The target is a Tc1-like transposase DDE domain-containing protein from Cyanophyceae, possibly a single domain of it: MQKQRVEFWQLVQGILAKDLIFIDESGVNLSMVRLFARSPKGQRAYGTRPQKRGKNVSLISAIGLKGLMATVSLLGTIDGLTFEAFVARKLVPKLWAGACVIMDNCSIHKAKEIEAMIQTAGARLIYLPPYSPDFSPIENCWSKIKNLLRSMAARSYPDLATAIENAFAQVSVEDLRGWFTHCCYCTSVD

The starting binder is a 121-residue nanobody (VHH): EVQLVESGGGVVQPGGSLRLSCAASGFTFSLSAMSWVRQAPGKGPEWVSSIGGYGGNTLYADSVKGRFTISRDNSKNTLYLQMNSLRPEDTALYYCARDNEFYGDGGFDVSSQGTLVTVSS

Modelled complex:
């Protein structure tokens, strides 16, 4: 574990903080979900893939030093096809040559198609070492987002997707720089 | 307009094979997961198989594993289902559908009209 943490830093030390992009998933517990209206209907034609209905909402988001790059929400758990769709449809169009995408090393992130899609944009993929939330600024972001969602639910937002967008709109560039600096990705240069 | 048009259905003997095709238009095909669904007479829809937009990630219902193969050709905007070792219980209207993996329960947001597959001696 310590060897993998050192190897991770050796991989990223030459990459500018502005080129780092963190992807993560997080759950919103059942009590917060009950305070929002259910997601809009109307897109389901003839059923679903095998029922993956959870009572919690899952979020997938990507952040960089300049802000939120992409976010989606869904009911239930995230599977490999859903994560692939996020990468293909929401992340890759926002990437640039030289970008470095960082995510934890879970099984749905390791499908060979994920790295291939990121590489088509000229970007690279680096996995976090195990048990290293301290290396991930998006963990700090999740804390702020969840507190904001809880506060917004008390004000009767019309649906969760809108509440998520509004919560991320309250994440400032200063927040992001602070979180990146706390995780040791930023230097003291302005 | 999003359109999905399937073909390849027909009558086949038990143990036989068919290949279904689904031509897609009106959207960026390679960005969408796609599914095959079937509906036997007098029954509700049954999910058969799904494939991710890149084409390597596949899922199958237990009833068809080892016999059916889903694939896609993104250069031709076409989804395929190769059905081998067909059984009478595979008789159904088969249609293709685009997966909507975001918002709500998930599910299919566009589907084709369906092509009839009849497996009988």
């Amino acid at each position: 574990m310590q060897k993998q943490r050192v190897e991770f830093w050796q991989l990223v030390q030459g990459i500018l903080a502005k080129d780092l992009i963190f992807i993560d998933e997080s759950g919103v517990n059942l009590s917060m979900v009950r305070l929002f209206a259910r997601s809009p209907k109307g897109q389901r034609a003839y059923g679903t893939r095998p029922q993956k209905r959870g009572k919690n909402v899952s979020l997938i988001s990507a952040i960089g030093l300049k802000g939120l790059m992409a976010t989606v929400s869904l009911l239930g758990t995230i599977d490999g096809l859903t994560f692939e769709a996020f990468v293909a449809r929401k992340l890759v169009p926002k990437l640039w040559a030289g970008a470095c995408v960082i995510m934890d090393n879970c099984s749905i992130h390791k499908a060979k198609e994920i790295e291939a899609m990121i590489q088509t944009a000229g970007a690279r993929l680096i996995y976090l070492p195990p048990y290293s939330p301290d290396f991930s600024p998006i963990e700090n972001c999740w804390s702020k987002i969840k507190n904001l969602l809880r506060s917004m639910a008390a004000r009767s937002y019309p649906d969760l997707a809108t509440a998520i967008e509004n919560a991320f709109a309250q994440v400032s560039v200063e927040d992001l720089r602070g979180w990146f600096t706390h995780c040791c990705y930023c230097t003291s240069v302005d | 307009e999003v359109q999905l048009v399937e073909s390849g259905g027909g009558v086949v003997q038990p143990g036989g094979s068919l290949r279904l095709s689904c031509a897609a238009s009106g959207f960026t095909f390679s960005l969408s997961a796609m599914s095959w669904v079937r509906q036997a007479p007098g029954k509700g829809p049954e999910w058969v198989s799904s494939i991710g937009g890149y084409g390597g990630n596949t899922l199958y219902a237990d009833s068809v594993k080892g016999r059916f193969t889903i694939s896609r050709d993104n250069s031709k905007n076409t989804l395929y289902l190769q059905m081998n070792s067909l059984r009478p219980e595979d008789t159904a209207l088969y249609y293709c559908a685009r997966d909507n993996e975001f918002y709500g329960d998930g599910g299919f947001d566009v589907s084709s009209q369906g092509t009839l597959v009849t497996v009988s001696s």

The site includes a helical stretch of the target from Gly80 to Lys90, a strand from Val72 to Leu75, and a loop around Tyr46 to Arg49. Residues are numbered sequentially along each chain, not by an antibody scheme. All structures and binding effects here come from computation rather than experiment. Each mutant of the binder is made from, and compared with, the best design so far, called the working design.

Q: Where does the Ser32Tyr mutant stand relative to the starting binder?

A: Far ahead in predicted binding, and it becomes the working design. Ser32 has no steady contact with the target, whereas Tyr32 rests against the target's Arg89. The larger ring probably spans a gap that serine cannot, offering a flat surface to the long arginine side chain.

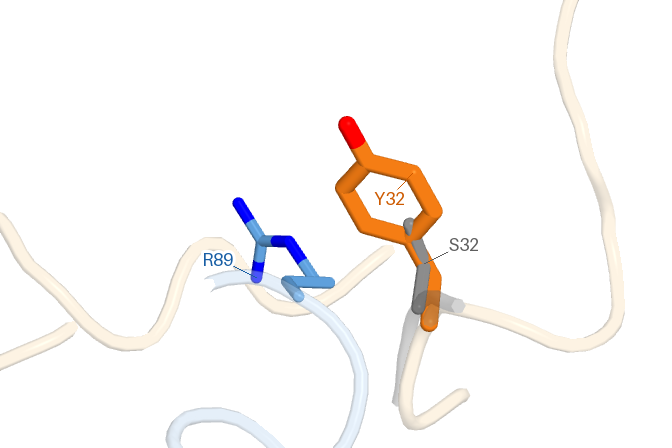
Ser32Tyr beside target Arg89, with the old side chain in gray, the new one in orange and the target in blue. Dashes in these pictures mark polar contacts in a single prediction; some don't hold up in repeat predictions, and the text doesn't count them.

Q: How is binding affected by Phe102Glu?

A: Very negatively, the prediction says. Phe102 nestles among the target's Val72, Thr82, Ala85, Phe86, Arg89 and Lys90, between strand and helix. With glutamate, no reliable bound arrangement emerges. A charged group is probably a poor substitute for a ring among these nonpolar groups and side-chain stems.

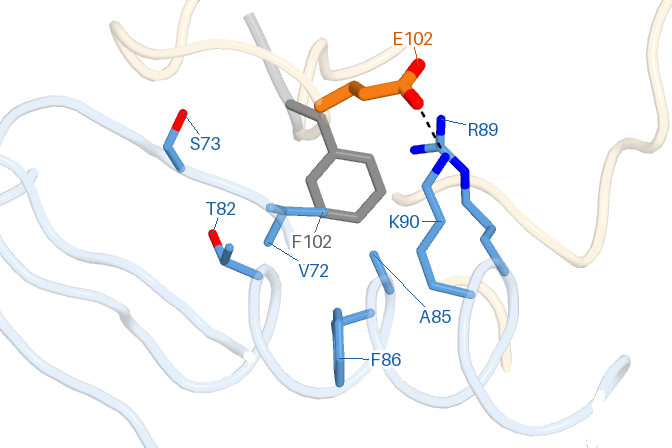
Phe102Glu among target Val72, Ala85, Phe86, Arg89 and Lys90.

Q: Will Asn57Leu/Gly104Val let the binder engage the target more strongly?

A: No, it is predicted to bind less strongly. Leu57 keeps asparagine's contact with target Leu81 and adds Gly80, but loses a backbone hydrogen bond to Glu113. Val104 reaches target Tyr157, where glycine only grazed Ser39, and the binder's Tyr54 loses target Ala116. The new packing apparently fails to repay the losses, though neither mutation can be blamed alone.

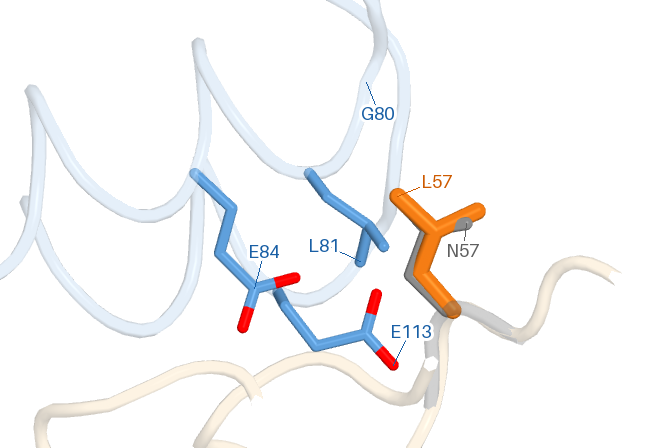
Asn57Leu with target Gly80, Leu81, Glu84 and Glu113.

Q: How does Asn57Tyr compare with the working design?

A: It falls far behind in computed binding. Asn57 lies against target Leu81 and hydrogen bonds to Glu113, while the mutant cannot be placed on the target with confidence. The ring may be too bulky for this spot.

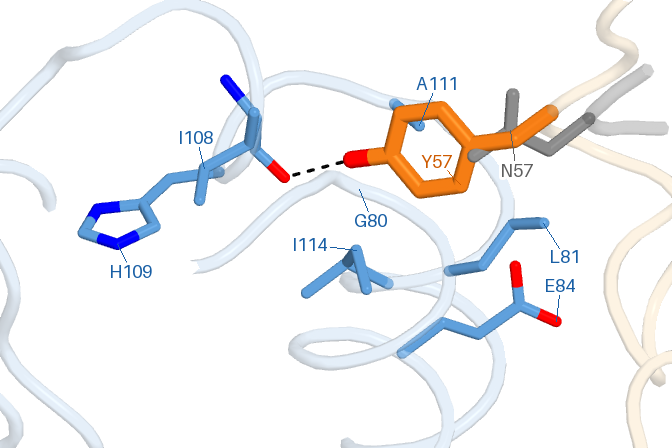
Asn57Tyr near target Gly80, Leu81, Glu84, Ile108 and His109.

Q: What does Leu31Asp/Gly106Ala do to binding?

A: It is predicted to harm it greatly, leaving no trustworthy pose. In the working design, Leu31 leans on target Ala88 and Arg89, and Gly106 just brushes Arg44 and Thr48. Losing nonpolar packing or restricting a flexible loop could each be responsible.

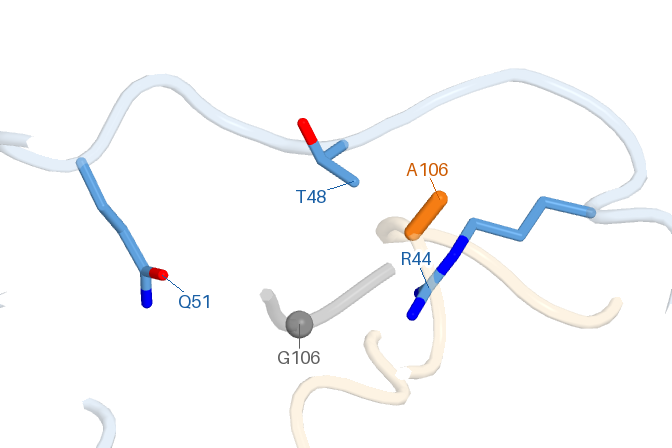
Gly106Ala, laid onto the earlier design's pose, with target Arg44, Thr48 and Gln51.

Q: Does Gly55Leu give a stronger hold on the target?

A: No, a much weaker one is expected. Gly55 makes only glancing contact with target Glu84, and the leucine mutant finds no convincing way to dock. This turn may need glycine's small size or its unusual backbone freedom.

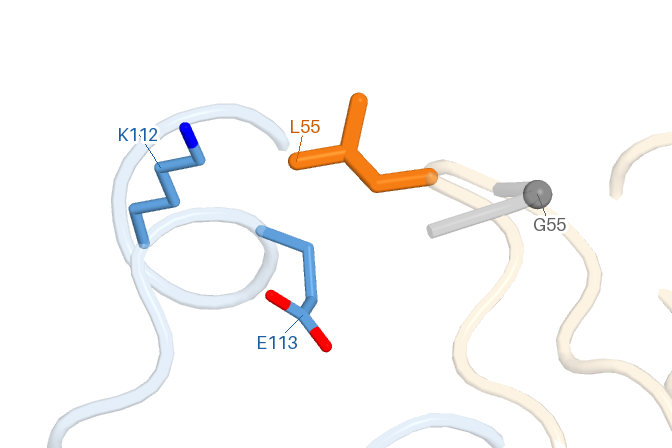
Gly55Leu near target Lys112 and Glu113.

Q: Where does Asp109Val place against the working design?

A: Behind it in predicted binding. Asp109 scarcely meets target Ala45, and Val109 has no stable partner, but the whole binder shifts. Its Tyr103 gains target Tyr157, and its Asp105 forms a salt bridge with Arg89. Meanwhile, binder Glu101 loses its salt bridge to Arg49, and binder Phe108 loses both Arg49 and its backbone hydrogen bond to Gly47. The cost seems indirect, through a looser grip on the target's loop.

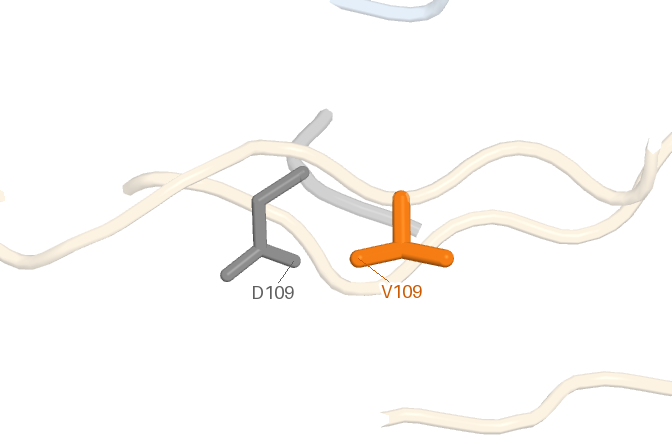
Asp109Val, with no target residue close enough to be drawn.

Q: How does binding respond to Asp105Tyr/Phe108Trp?

A: Positively, as modelled, and both mutations join the working design. Position 105 trades a salt bridge with target Arg44 for packing against Leu75. Trp108 keeps the backbone hydrogen bond to target Gly47 and still lies along Gly47 and Thr48, though in this model it lacks phenylalanine's contacts with Tyr46 and Arg49. Covering a nonpolar patch may be worth more than an exposed charge pair, but the credit cannot be divided here.

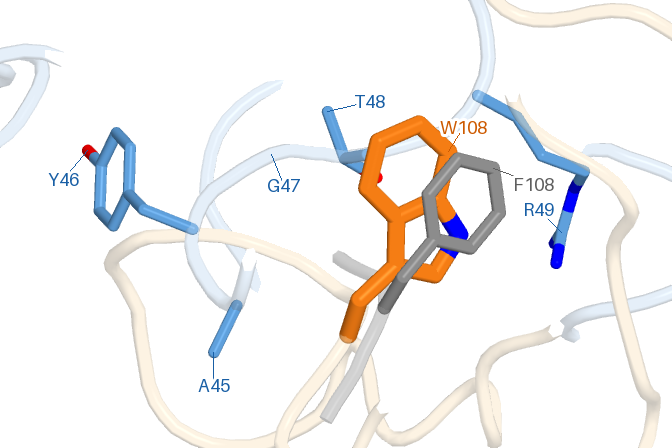
Phe108Trp along target Ala45, Tyr46, Gly47, Thr48 and Arg49.

Q: Will Leu31Ile/Asp99Gly make the binder hold on more tightly?

A: No, far less tightly by prediction. Ile31 touches target Ala88 and Arg89 just as leucine does. Gly99, however, gives up aspartate's salt bridge with target Arg49 and merely skims Arg89. That lost charge pair is the likelier cause, although the mutations are not tested separately.

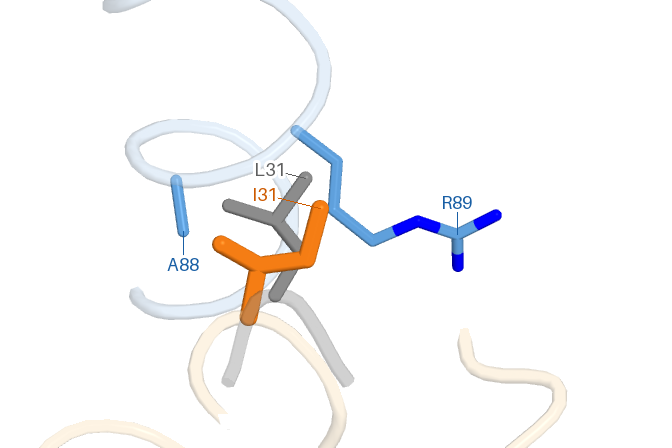
Leu31Ile beside target Ala88 and Arg89.

Q: Where does Ser50Trp/Asp99Glu stand relative to the working design?

A: Far behind in modelled binding, with no dependable pose. The binder's Ser50 and Asp99 both meet target Arg49, one by packing and the other by a salt bridge. Glutamate preserves the charge, but both replacements are larger, so crowding around the arginine is plausible.

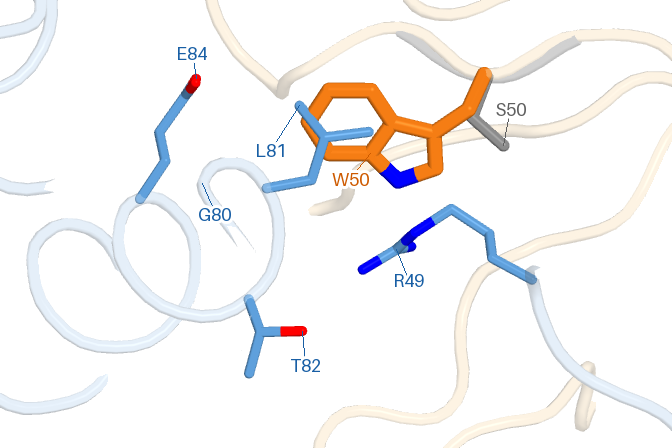
Ser50Trp, laid onto the earlier design's pose, with target Arg49, Gly80, Leu81, Thr82 and Glu84.

Q: How is binding affected by Glu101Asp/Tyr105Asp?

A: Negatively, according to the prediction. Asp101 keeps the salt bridge to target Arg49 and the hydrogen bond to Thr82, adds one to Gln51, and escapes the like charge of Asp79. The binder's Trp108 also gains target Ala45. But Asp105 loses tyrosine's contact with target Leu75 and finds no lasting replacement. Since position 101 looks well accommodated, the missing ring is the more probable explanation.

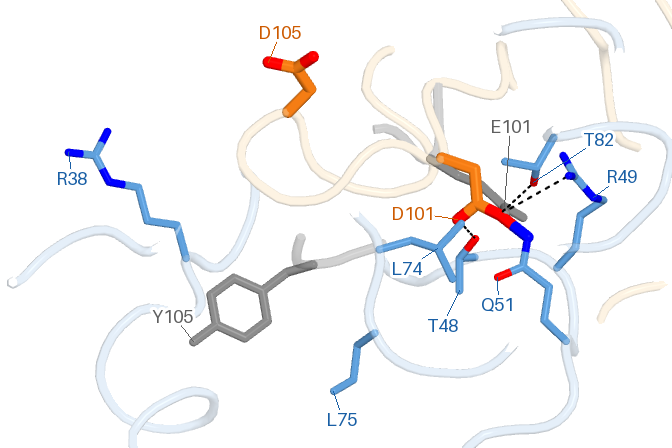
Glu101Asp/Tyr105Asp with target Arg49, Gln51, Leu75 and Thr82.

Q: Will Glu101Asn/Phe102Asp strengthen engagement with the target?

A: No, it is expected to weaken it. Asn101 touches target Thr82 and removes the repulsion with Asp79, but forfeits the Thr82 hydrogen bond and Arg49 salt bridge. Asp102 replaces the ring's broad packing with salt bridges to target Arg89 and Lys90, and binder Leu31 gains a backbone hydrogen bond to Arg89. These polar links apparently do not make up for what is lost.

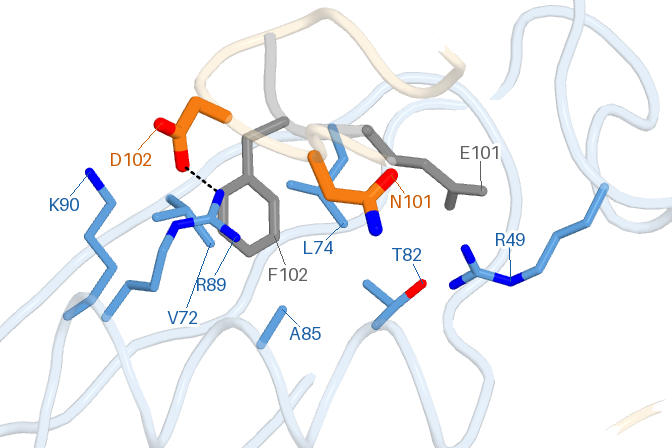
Glu101Asn/Phe102Asp with target Arg49, Val72, Thr82, Arg89 and Lys90.

Q: How does Tyr54Ile/Gly104Leu compare with the working design?

A: It comes out ahead in predicted binding, and both mutations are carried forward. Ile54 retains the backbone hydrogen bond to target Glu84 and contact with Glu113 and Met117, exchanging Ala116 for packing against Glu84. Leu104 lies against target Tyr157, where glycine made a backbone hydrogen bond.

Elsewhere, binder Trp47 and Leu59 reach target Gln51, and binder Asn100 gains a backbone hydrogen bond to Arg89, while binder Asn57 loses its bond to Glu113. The benefit may come from better overall seating rather than either side chain alone.

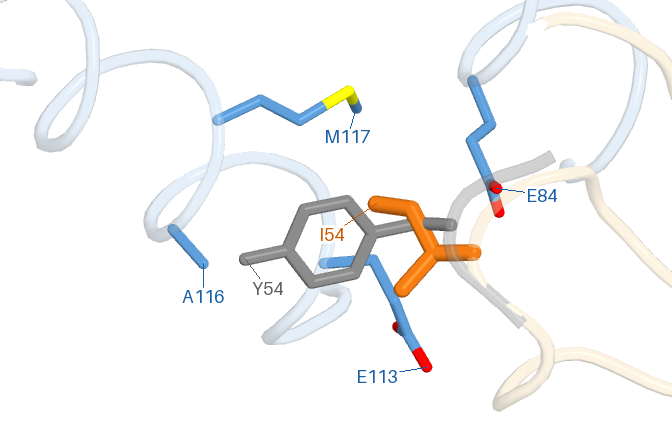
Tyr54Ile with target Glu84, Glu113, Ala116 and Met117.

Q: What effect does Phe102His/Tyr105Phe have on binding?

A: A strongly negative one, as computed. His102 keeps target Val72 but loses Ala85, Phe86, Arg89 and Lys90. Tyr105, which now sits against target Pro40 and Pro158, becomes a phenylalanine touching Phe36, Arg38, Ser39 and Pro40. Binder Ser50 gains target Arg49 and binder Glu101 pairs with Arg89, but the recently gained contacts of binder Trp47, Leu59 and Asn100 disappear. The smaller, more polar histidine probably fills the pocket poorly, though position 105 may contribute.

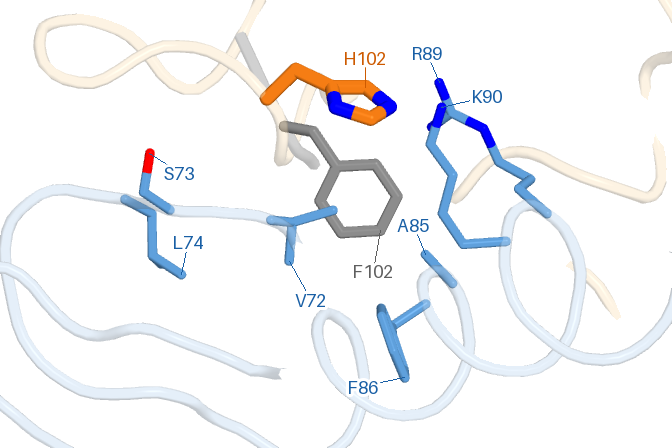
Phe102His among target Val72, Ala85, Phe86, Arg89 and Lys90.

Q: Will Phe102Glu/Tyr103Ser let the binder engage more strongly?

A: No, less strongly in the prediction. Glu102 lies against target Arg89 and Lys90 and forms salt bridges with them, but leaves Val72, Ala85 and Phe86. Position 103 only grazes the target strand before and after. Binder Leu31 and Leu104 gain backbone hydrogen bonds to target Arg89 and Leu75, respectively, while the contacts with target Gln51 and the bond from binder Asn100 are lost. Again, matching charges seems not to replace nonpolar packing.

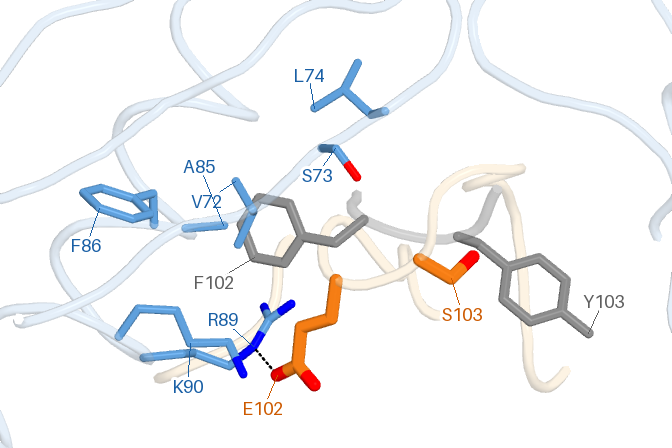
Phe102Glu/Tyr103Ser with target Val72, Ser73, Leu74, Arg89 and Lys90.

Q: Where does Phe102Tyr/Tyr105Arg stand against the working design?

A: Far behind in predicted binding. Tyr102 keeps target Val72, Ala85 and Arg89 and adds Thr82, but loses Phe86 and Lys90. Binder residues 102 to 104 form new backbone hydrogen bonds with target Ser73 and Leu74, while the contacts with target Gln51 and the bond from binder Asn100 vanish. Arg105 leaves target Pro40 and Pro158 without settling elsewhere. The added hydroxyl may displace the loop, but its effect cannot be separated from the arginine's.

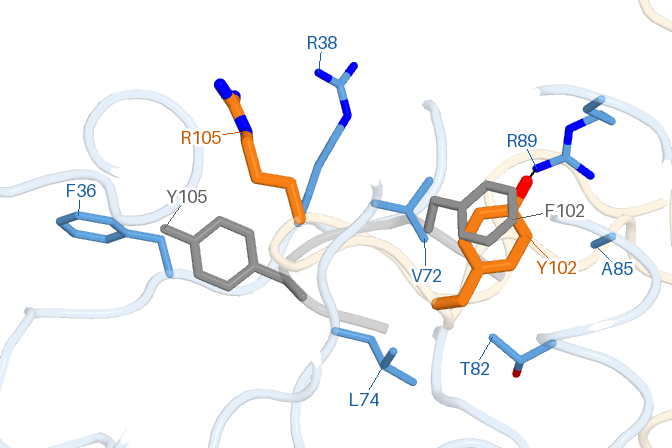
Phe102Tyr/Tyr105Arg with target Phe36, Arg38, Val72, Leu74, Ala85 and Arg89.

The best design overall carries Ser32Tyr/Tyr54Ile/Gly104Leu/Asp105Tyr/Phe108Trp and is predicted to bind far better than the start, with a confidently modelled interface: EVQLVESGGGVVQPGGSLRLSCAASGFTFSLYAMSWVRQAPGKGPEWVSSIGGIGGNTLYADSVKGRFTISRDNSKNTLYLQMNSLRPEDTALYYCARDNEFYLYGGWDVSSQGTLVTVSS

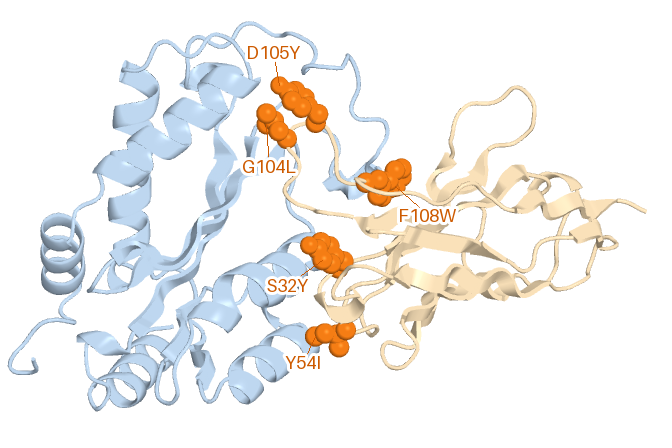
The whole final complex, with the target in pale blue, the binder in pale orange and side chains that differ from the start as orange spheres.

For this target, the predictions favor a binder with phenylalanine at 102, seated among target Val72, Ala85, Phe86, Arg89 and Lys90. Nearby, binder Leu31 and Tyr32 cover Arg89, and that tyrosine is the only gain traced to a single mutation. Acidic side chains at binder positions 99 and 101 suit the target's Arg49 and Lys52.

Around this core, the predictions favor nonpolar or aromatic binder residues: Ile54 by target Met117, Leu104 on Tyr157, Tyr105 by Pro40 and Pro158, and Trp108 along the Gly47 loop with its backbone hydrogen bond intact. These gains arrive in pairs, so their individual worth is uncertain.

The predictions argue against bulk at binder positions 55 and 57, and possibly 50, and against valine in place of Asp109, even though that residue hardly meets the target. Every mutant that replaces Phe102 or puts a charge in place of Tyr105 also falls behind, even when it gains salt bridges or hydrogen bonds.